Editing a helical minibinder against a MarR-type protein

The target is an HTH marR-type domain-containing protein from Lactobacillales, and the sequence used may be a single domain of it.

Target sequence: MNTAYLLLNASKKLKYNLNQTMEHYGLTAQQWAVIQRIGQSEESLTAGQISQSLDIDKQTLSGIIKRLEEKNLIVRHRVPTDRRAFLLHLSSDEEKDLRLYKKASEEVLEQFLSPLTLTERETLDHLLSKLQYEGENG

Starting binder, 82 residues: DVLEAFREAVRDQLSRIAVAARSADPGFAAEQRRIGEEFVAEFARLLGSASEEEQGRLIEEFLRRGHRIYVRLRRERERREQ

Predicted complex (target, then binder):
Amino acid sequence: MNTAYLLLNASKKLKYNLNQTMEHYGLTAQQWAVIQRIGQSEESLTAGQISQSLDIDKQTLSGIIKRLEEKNLIVRHRVPTDRRAFLLHLSSDEEKDLRLYKKASEEVLEQFLSPLTLTERETLDHLLSKLQYEGENG
Amino acid sequence: DVLEAFREAVRDQLSRIAVAARSADPGFAAEQRRIGEEFVAEFARLLGSASEEEQGRLIEEFLRRGHRIYVRLRRERERREQ
Repeated sequence: MNTAYLLLNASKKLKYNLNQTMEHYGLTAQQWAVIQRIGQSEESLTAGQISQSLDIDKQTLSGIIKRLEEKNLIVRHRVPTDRRAFLLHLSSDEEKDLRLYKKASEEVLEQFLSPLTLTERETLDHLLSKLQYEGENG
Repeated sequence: DVLEAFREAVRDQLSRIAVAARSADPGFAAEQRRIGEEFVAEFARLLGSASEEEQGRLIEEFLRRGHRIYVRLRRERERREQ
């Protein structure tokens, strides 16, 4: 079995499907991933923390943040005593739209995973986590 | 400008609390708005007596606490809708 080939192709297929769906809302899959990381964390996140957790280089992430700000989907708050730190929060003005995006992305993920039973999905999560394990538990 | 940063943070946090509490229960939303306004007023008093260094820490604490409130309220609303 060619596991590396299968993993690469499955990843490309999921990213393609997410991009196609999110394009209707003017977003990329990567932009949506950043929004979700911010909104699912109880702790406020800096750009550096998002860059590390999503494995997105800082220059690419800076462009994503700027684009999301322009769309009023996130807000950047400067910490006055630390000129290099910004906290990133979801914009409250776009809550209705964010719910729509979340629902659309969940449908894509469900369709992508639909060939798998719940047990198989749990096994897959476990195996993928082992491959990406760096002291994190997902 | 510290005062402008604080005003923006206040506006966003009150709006976030109101949006997160906007379930089918207007009484719950009104109560969360009242709690948020009391939270803002308390931080405004603390900020007014704080040194410049302390003001930055208070603004950061205000932003972080407001975000935790928003996420927890949003999760509670989503849980009730299931």

The site spans a helix end and loop (target G39 to S44), a pair of strands with their connecting loop (V75 to L90), and the loop and helix that follow (S92 to E106). The binder faces it with helices 1 and 3. All structures and binding effects here come from prediction, not from experiment. Each trial makes changes to the best binder so far, called the parent sequence.

Trial 1. D12F/R57K. Binder D12 hydrogen-bonds to target H77 and rests against it, while R57 only grazes target T81. The pair is predicted to be tolerated, scoring about level with the parent sequence, which is kept. F12 lies across target V75, H77 and H89, and K57 still just reaches T81. The ring's wider packing may offset the lost hydrogen bond.

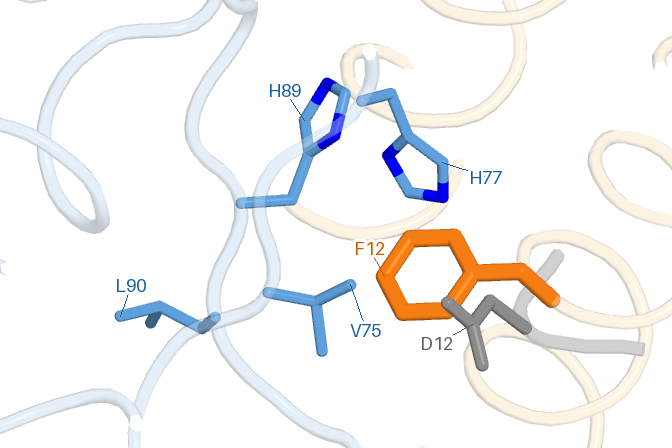
D12F beside target V75, H77, H89 and L90, with the old side chain gray, the new one orange and target residues blue. Only one of the repeated predictions is pictured each time, with dashes for its possible hydrogen bonds; the description keeps to bonds found in a majority of the models.

Trial 2. R16G/L63V/R77A. Binder R16 lies against target H89, L90 and S92 and hydrogen-bonds to the L90 backbone. L63 sits on target H77, L87 and H89, and R77 forms a salt bridge with target E95, close to R99. The modelled interface deteriorates. V63 keeps the same partners, but G16 merely brushes S92 and A77 has no steady contact. Losing both arginines' interactions is the likely cost, though the three changes cannot be separated.

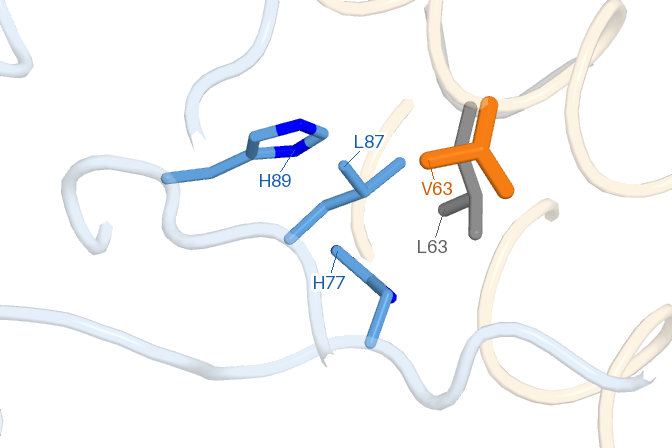
L63V with target H77, L87 and H89.

Trial 3. D12A/V71E. The changes replace the binder's hydrogen-bond partner for target H77 and a valine that rests on target S41 and E42. This variant is far inferior by the score, and no reliable complex emerges. Alanine cannot make the side-chain hydrogen bond, and glutamate would put charge into a spot suited to nonpolar packing, next to acidic E42. Either could be responsible.

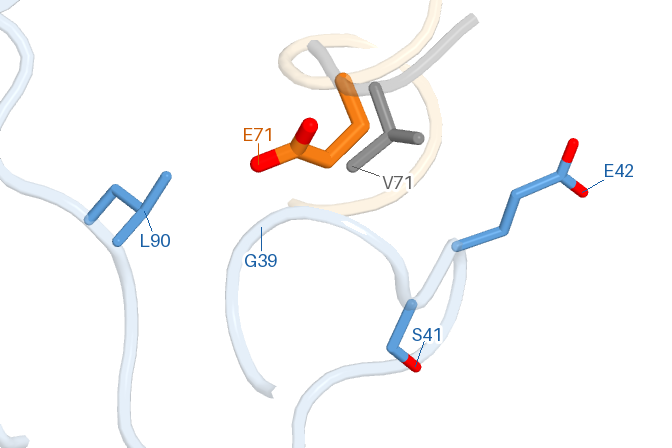
V71E with target G39, S41, E42 and L90.

Trial 4. R16E/E60N/R72Q. Binder R16 holds the target backbone at L90, E60 leans on target V79, and R72 pairs with target E42. Binding is predicted to diminish sharply, leaving the binder's placement uncertain. A glutamate at 16 cannot donate a hydrogen bond as arginine does, and a neutral residue at 72 cannot form a salt bridge, so several losses may add up.

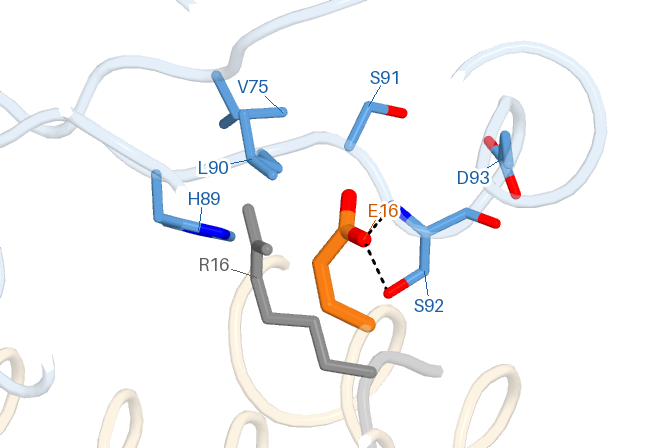
R16E with target V75, H89, L90, S91, S92 and D93.

Trial 5. E52Y/E53R. Binder E52 has no steady partner, and E53 only skims target T81. The score is essentially unchanged, and the parent sequence stays. Neither new residue makes lasting contact, which suggests that this end of helix 3 lies too far out to matter much.

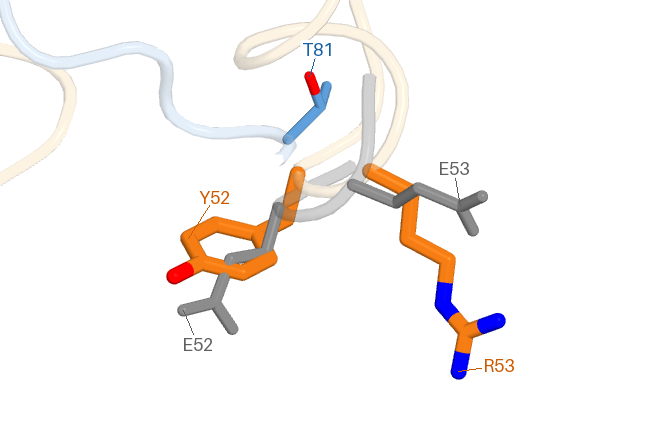
E52Y and E53R with target T81.

Trial 6. E60D/E78Q. Binder E60 lies against target V79, and E78 is just within reach of target K102. Together the changes are predicted to be damaging. D60 and Q78 keep those contacts, but elsewhere binder R64 loses its hydrogen bond to the target S44 backbone, and R72 its salt bridge to E42. A shorter side chain at 60 or weaker attraction to K102 may shift the helix slightly.

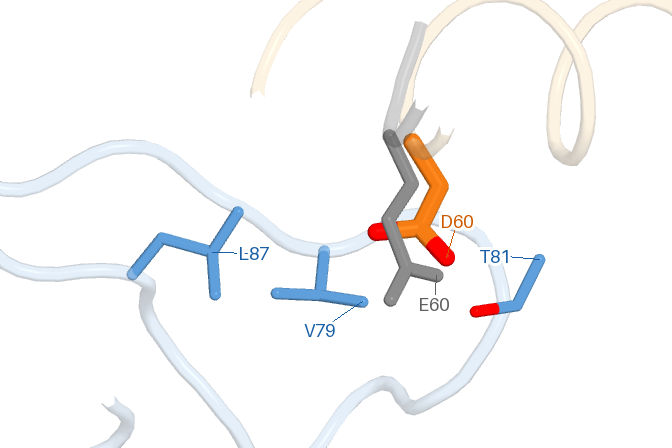
E60D with target V79, T81 and L87.

Trial 7. L63Y/V71R. Both original residues are nonpolar, L63 nestling among target H77, L87 and H89, and V71 against target S41 and E42. The modelled interface deteriorates severely, with no dependable binding position. Tyrosine may be too bulky for the leucine's niche, and arginine would bring charge into a close-packed spot.

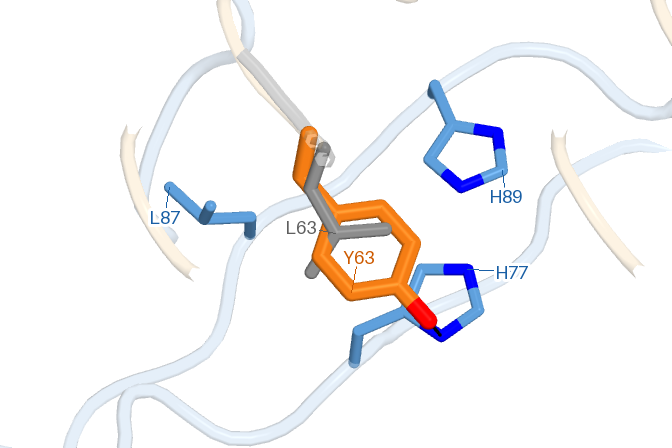
L63Y with target H77, L87 and H89.

Trial 8. L14V/R16K/D25S. Of these binder residues only R16 steadily touches the target, at H89, L90 and S92. The result is inferior by the score. K16 keeps the backbone hydrogen bond to L90 and the contact with S92, but no longer packs against H89 or L90. Positive charge alone may be unable to replace arginine's broad, flat end, although the other two changes could affect the binder's own fold.

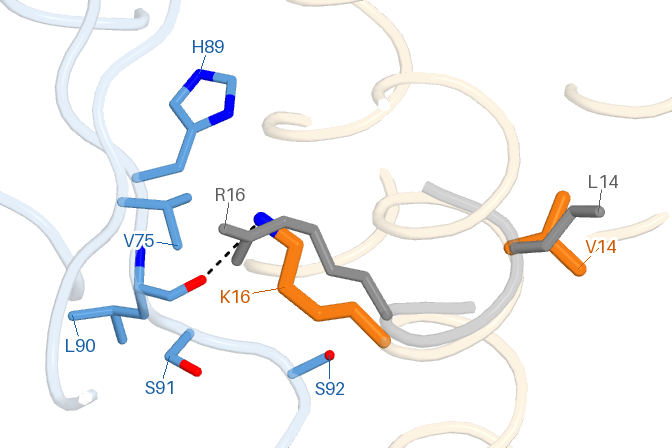
R16K and L14V with target V75, H89, L90, S91 and S92.

Trial 9. E53R/E78R. These binder glutamates make glancing contact with target T81 and K102, respectively. The changes are predicted to diminish binding. Neither arginine finds a steady partner, and binder R75 loses its hydrogen bond to the target Q40 backbone. Since E53R was part of a tolerated pair in trial 5, suspicion falls on E78R, which sets a positive charge near a lysine.

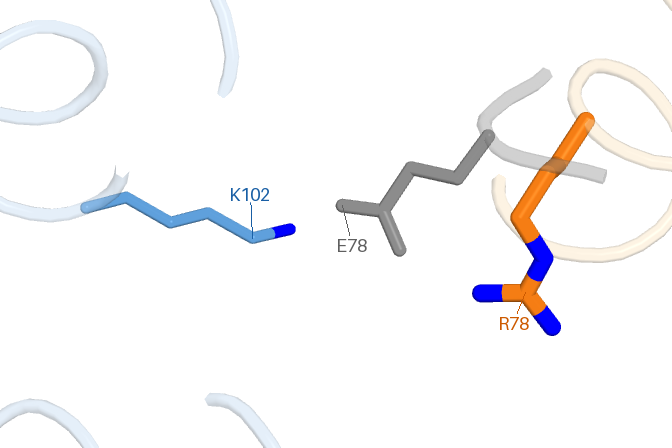
E78R with target K102.

Trial 10. R16D/I59M/R77E. Binder R16 contacts target H89, L90 and S92, I59 rests on target P80, and R77 pairs with target E95. The set is predicted to be highly damaging, and the complex cannot be modelled with confidence. Aspartate lacks arginine's reach and hydrogen-bond donors, and E77 would face an acid of like charge. The methionine's part is unknown.

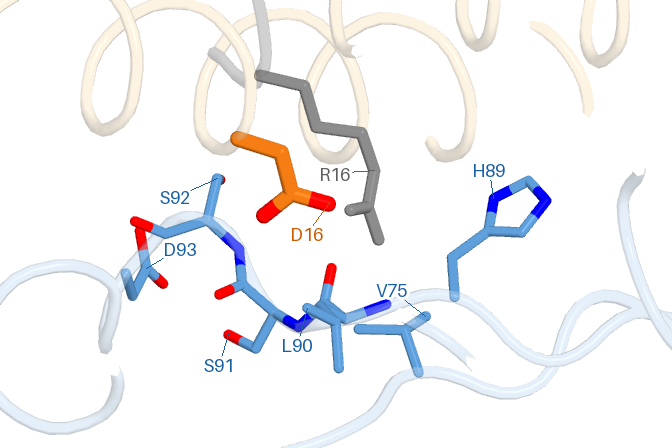
R16D, with the variant overlaid on the parent's pose, beside target V75, H89, L90, S91, S92 and D93.

Trial 11. V19H/R64Y/R74F. Binder V19 touches target E95. R64 and R74 hydrogen-bond to the target backbone at S44 and G39, and R64 also lies against L87. By the score this variant is greatly inferior, with no trustworthy docked arrangement. Rigid rings probably cannot reach backbone oxygens as the flexible arginines do, and phenylalanine has no side-chain donor at all.

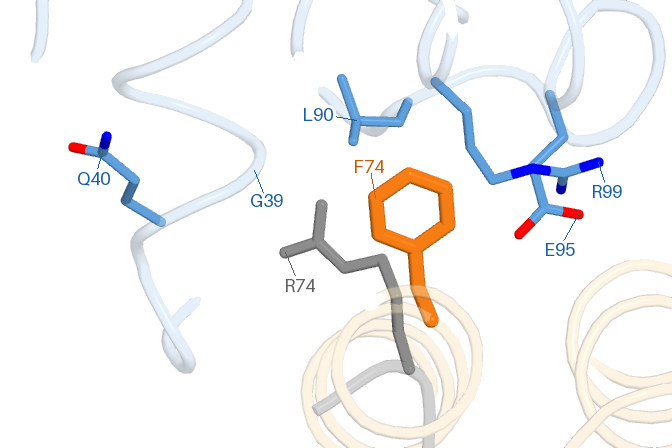
R74F with target G39, Q40, L90, E95 and R99.

Trial 12. R16E/E60R/E78L. The original residues meet the target around L90, at V79 and, faintly, at K102. Predicted binding falls steeply, and the binder has no well-defined position. Two charges are reversed and a third removed. R16E also appeared in trial 4, making it a plausible contributor, but position 60 changed both times too.

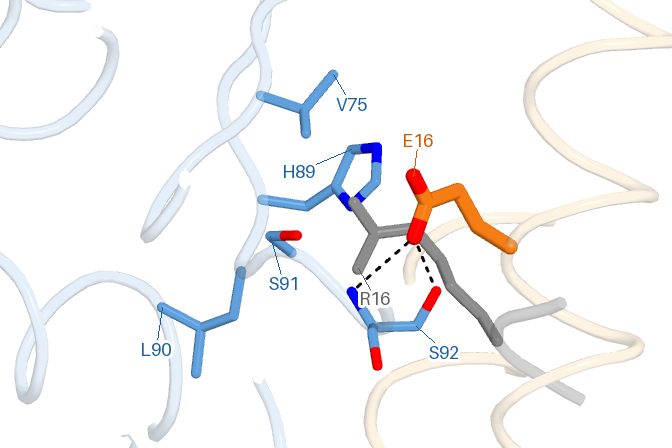
R16E with target V75, H89, L90, S91 and S92.

Trial 13. E52H/E60H. Binder E52 makes no lasting contact, whereas E60 lies on target V79. The modelled interface deteriorates drastically, and no convincing complex forms. Position 52 accepted a ring in trial 5, so E60H is the likelier cause, perhaps because histidine lacks glutamate's charge and flexible reach.

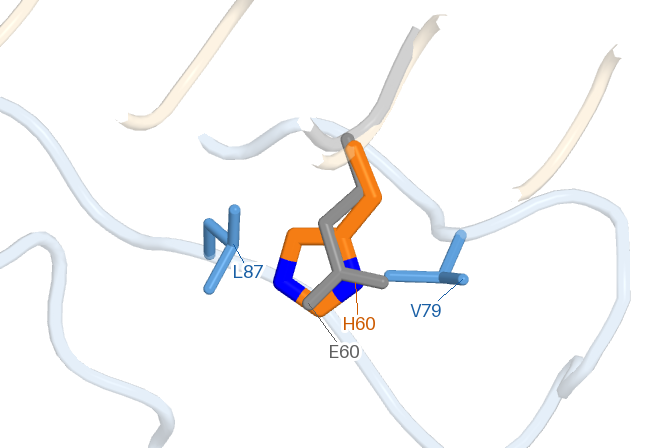
E60H with target V79 and L87.

Trial 14. E8D/V71F. Binder E8 has no steady target partner, and V71 rests on target S41 and E42. The pair is predicted to boost binding and becomes the parent sequence. D8 remains out of contact, while F71 covers target Q40 as well as S41 and E42. A larger uncharged surface against this loop is the probable benefit, though V71F is not tested alone. Binder E60 also shifts from target V79 toward P80 and T81.

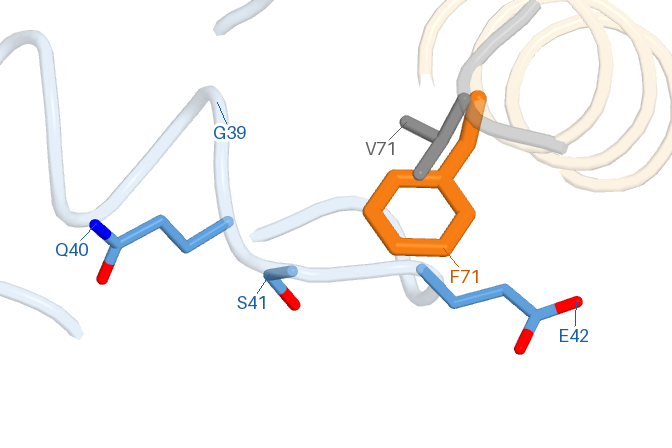
V71F with target G39, Q40, S41 and E42.

Trial 15. E60P/Y70H. Binder E60 now touches target P80 and hydrogen-bonds to T81, while Y70 lightly brushes target L90 and E95. The variant is inferior to the new parent sequence by the score. P60 still touches P80 but loses the hydrogen bond, and H70 only grazes L90. Proline also lacks the backbone NH that a helix needs, so it may distort helix 3.

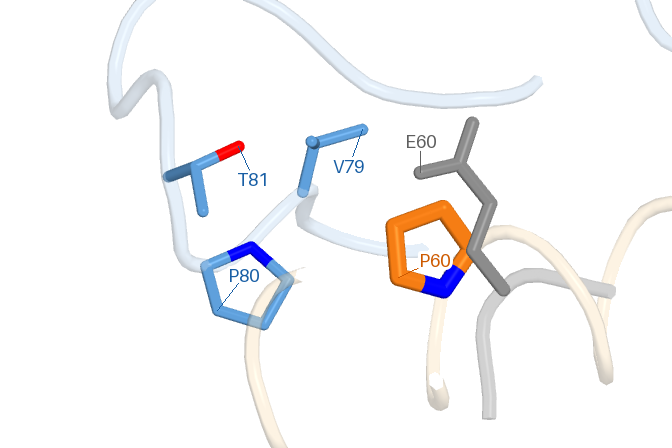
E60P with target V79, P80 and T81.

Trial 16. E52R/E61D. Neither binder glutamate has a steady target contact. These changes are predicted to be damaging. The replacements also stay clear of the target, and contacts offer no clear explanation: helix 1 loses packing against target H77, R78 and P80, but other interactions appear. Aspartate's lower helix propensity is one possible factor.

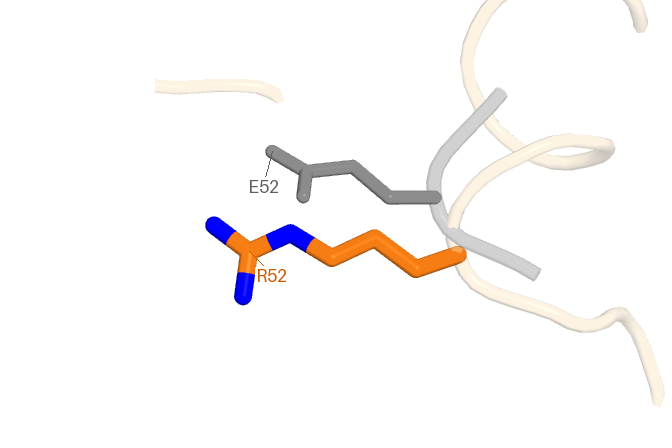
E52R, with no target residue near enough to draw.

Trial 17. A20I/E52R/L73F. None of the three binder residues steadily touches the target. The combination is predicted to be advantageous and is carried forward as the parent sequence. The new side chains make no steady contact either, but binder S15 gains a hydrogen bond to target D93, R16 gains one to H89, and E60 returns to V79. The larger I20 and F73 may adjust how the helices sit together. The helix 1 contacts lost in trial 16 go here too, so their loss alone is unlikely to explain that result.

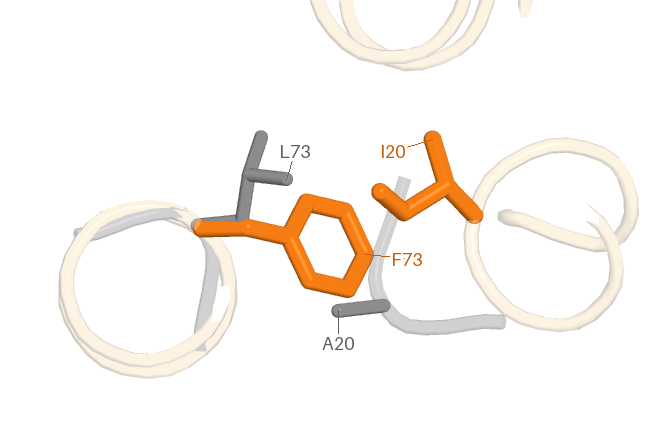
A20I and L73F, with no target residue near enough to draw.

Trial 18. R64N/F71K. Binder R64 hydrogen-bonds to the target S44 backbone and lies against L87, and F71 covers target Q40 to E42. The modelled interface deteriorates greatly. N64 only skims target E43, S44 and L87. K71 finds the G39 backbone but gives up the ring's packing, and binder R68 and R72 lose their contacts with target E42. Asparagine appears too short, and lysine a poor substitute for a nonpolar surface.

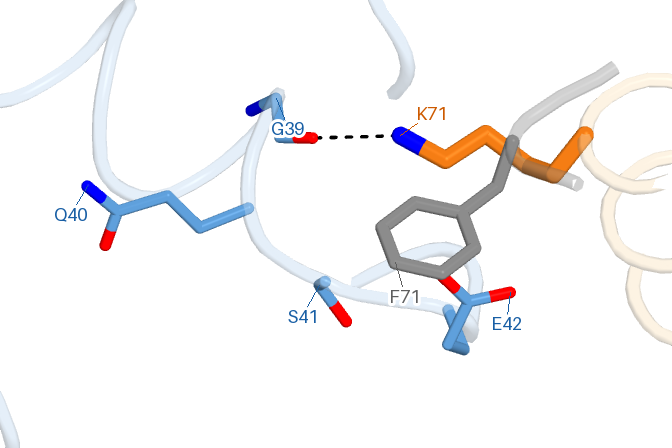
F71K with target G39, Q40, S41 and E42.

The best design overall comes from trial 17 and carries E8D/A20I/E52R/V71F/L73F. It is far superior to the starting binder by the score, and its interface is predicted with confidence.

Final sequence: DVLEAFRDAVRDQLSRIAVIARSADPGFAAEQRRIGEEFVAEFARLLGSASREEQGRLIEEFLRRGHRIYFRFRRERERREQ

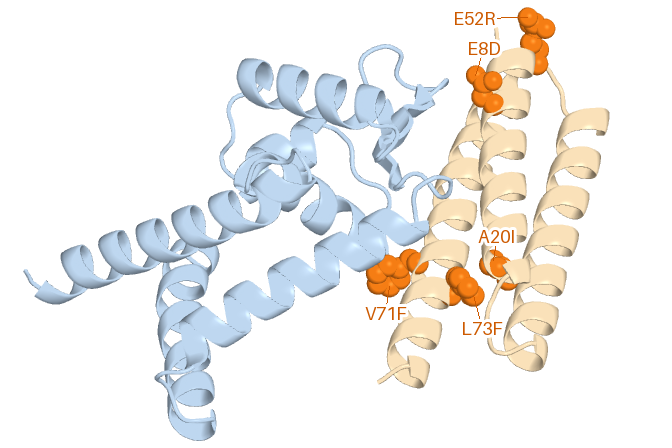
The final complex, with the target pale blue, the binder pale orange and side chains that differ from the start as orange spheres.

The predictions favor a binder whose helix 3 carries most of the interface. At binder position 71 they prefer an uncharged side chain, best of those tried phenylalanine, against target Q40 to E42. Leucine at 63 fits among target H77, L87 and H89, isoleucine at 59 meets P80, and glutamate at 60 reaches V79 and T81. Around these, binder R64, H67 and R74 hydrogen-bond to the target backbone at S44, S41 and G39. Charges are matched: binder R68, R72 and R77 pair with target E43, E42 and E95, and binder E78 and E81 with target K102 and R99.

On helix 1, the predictions favor arginine at 16 beside target H89, serine at 15 bonding to S92 and D93, and a residue at 12 that reaches H77, either aspartate or phenylalanine. Larger nonpolar residues at 20 and 73 may help indirectly. They disfavor charge at 71, replacing R16, E60 or R64, resizing L63, removing the charge pairs at 77 and 78, and proline within helix 3. Because every trial combines changes, these single-position preferences remain inferences.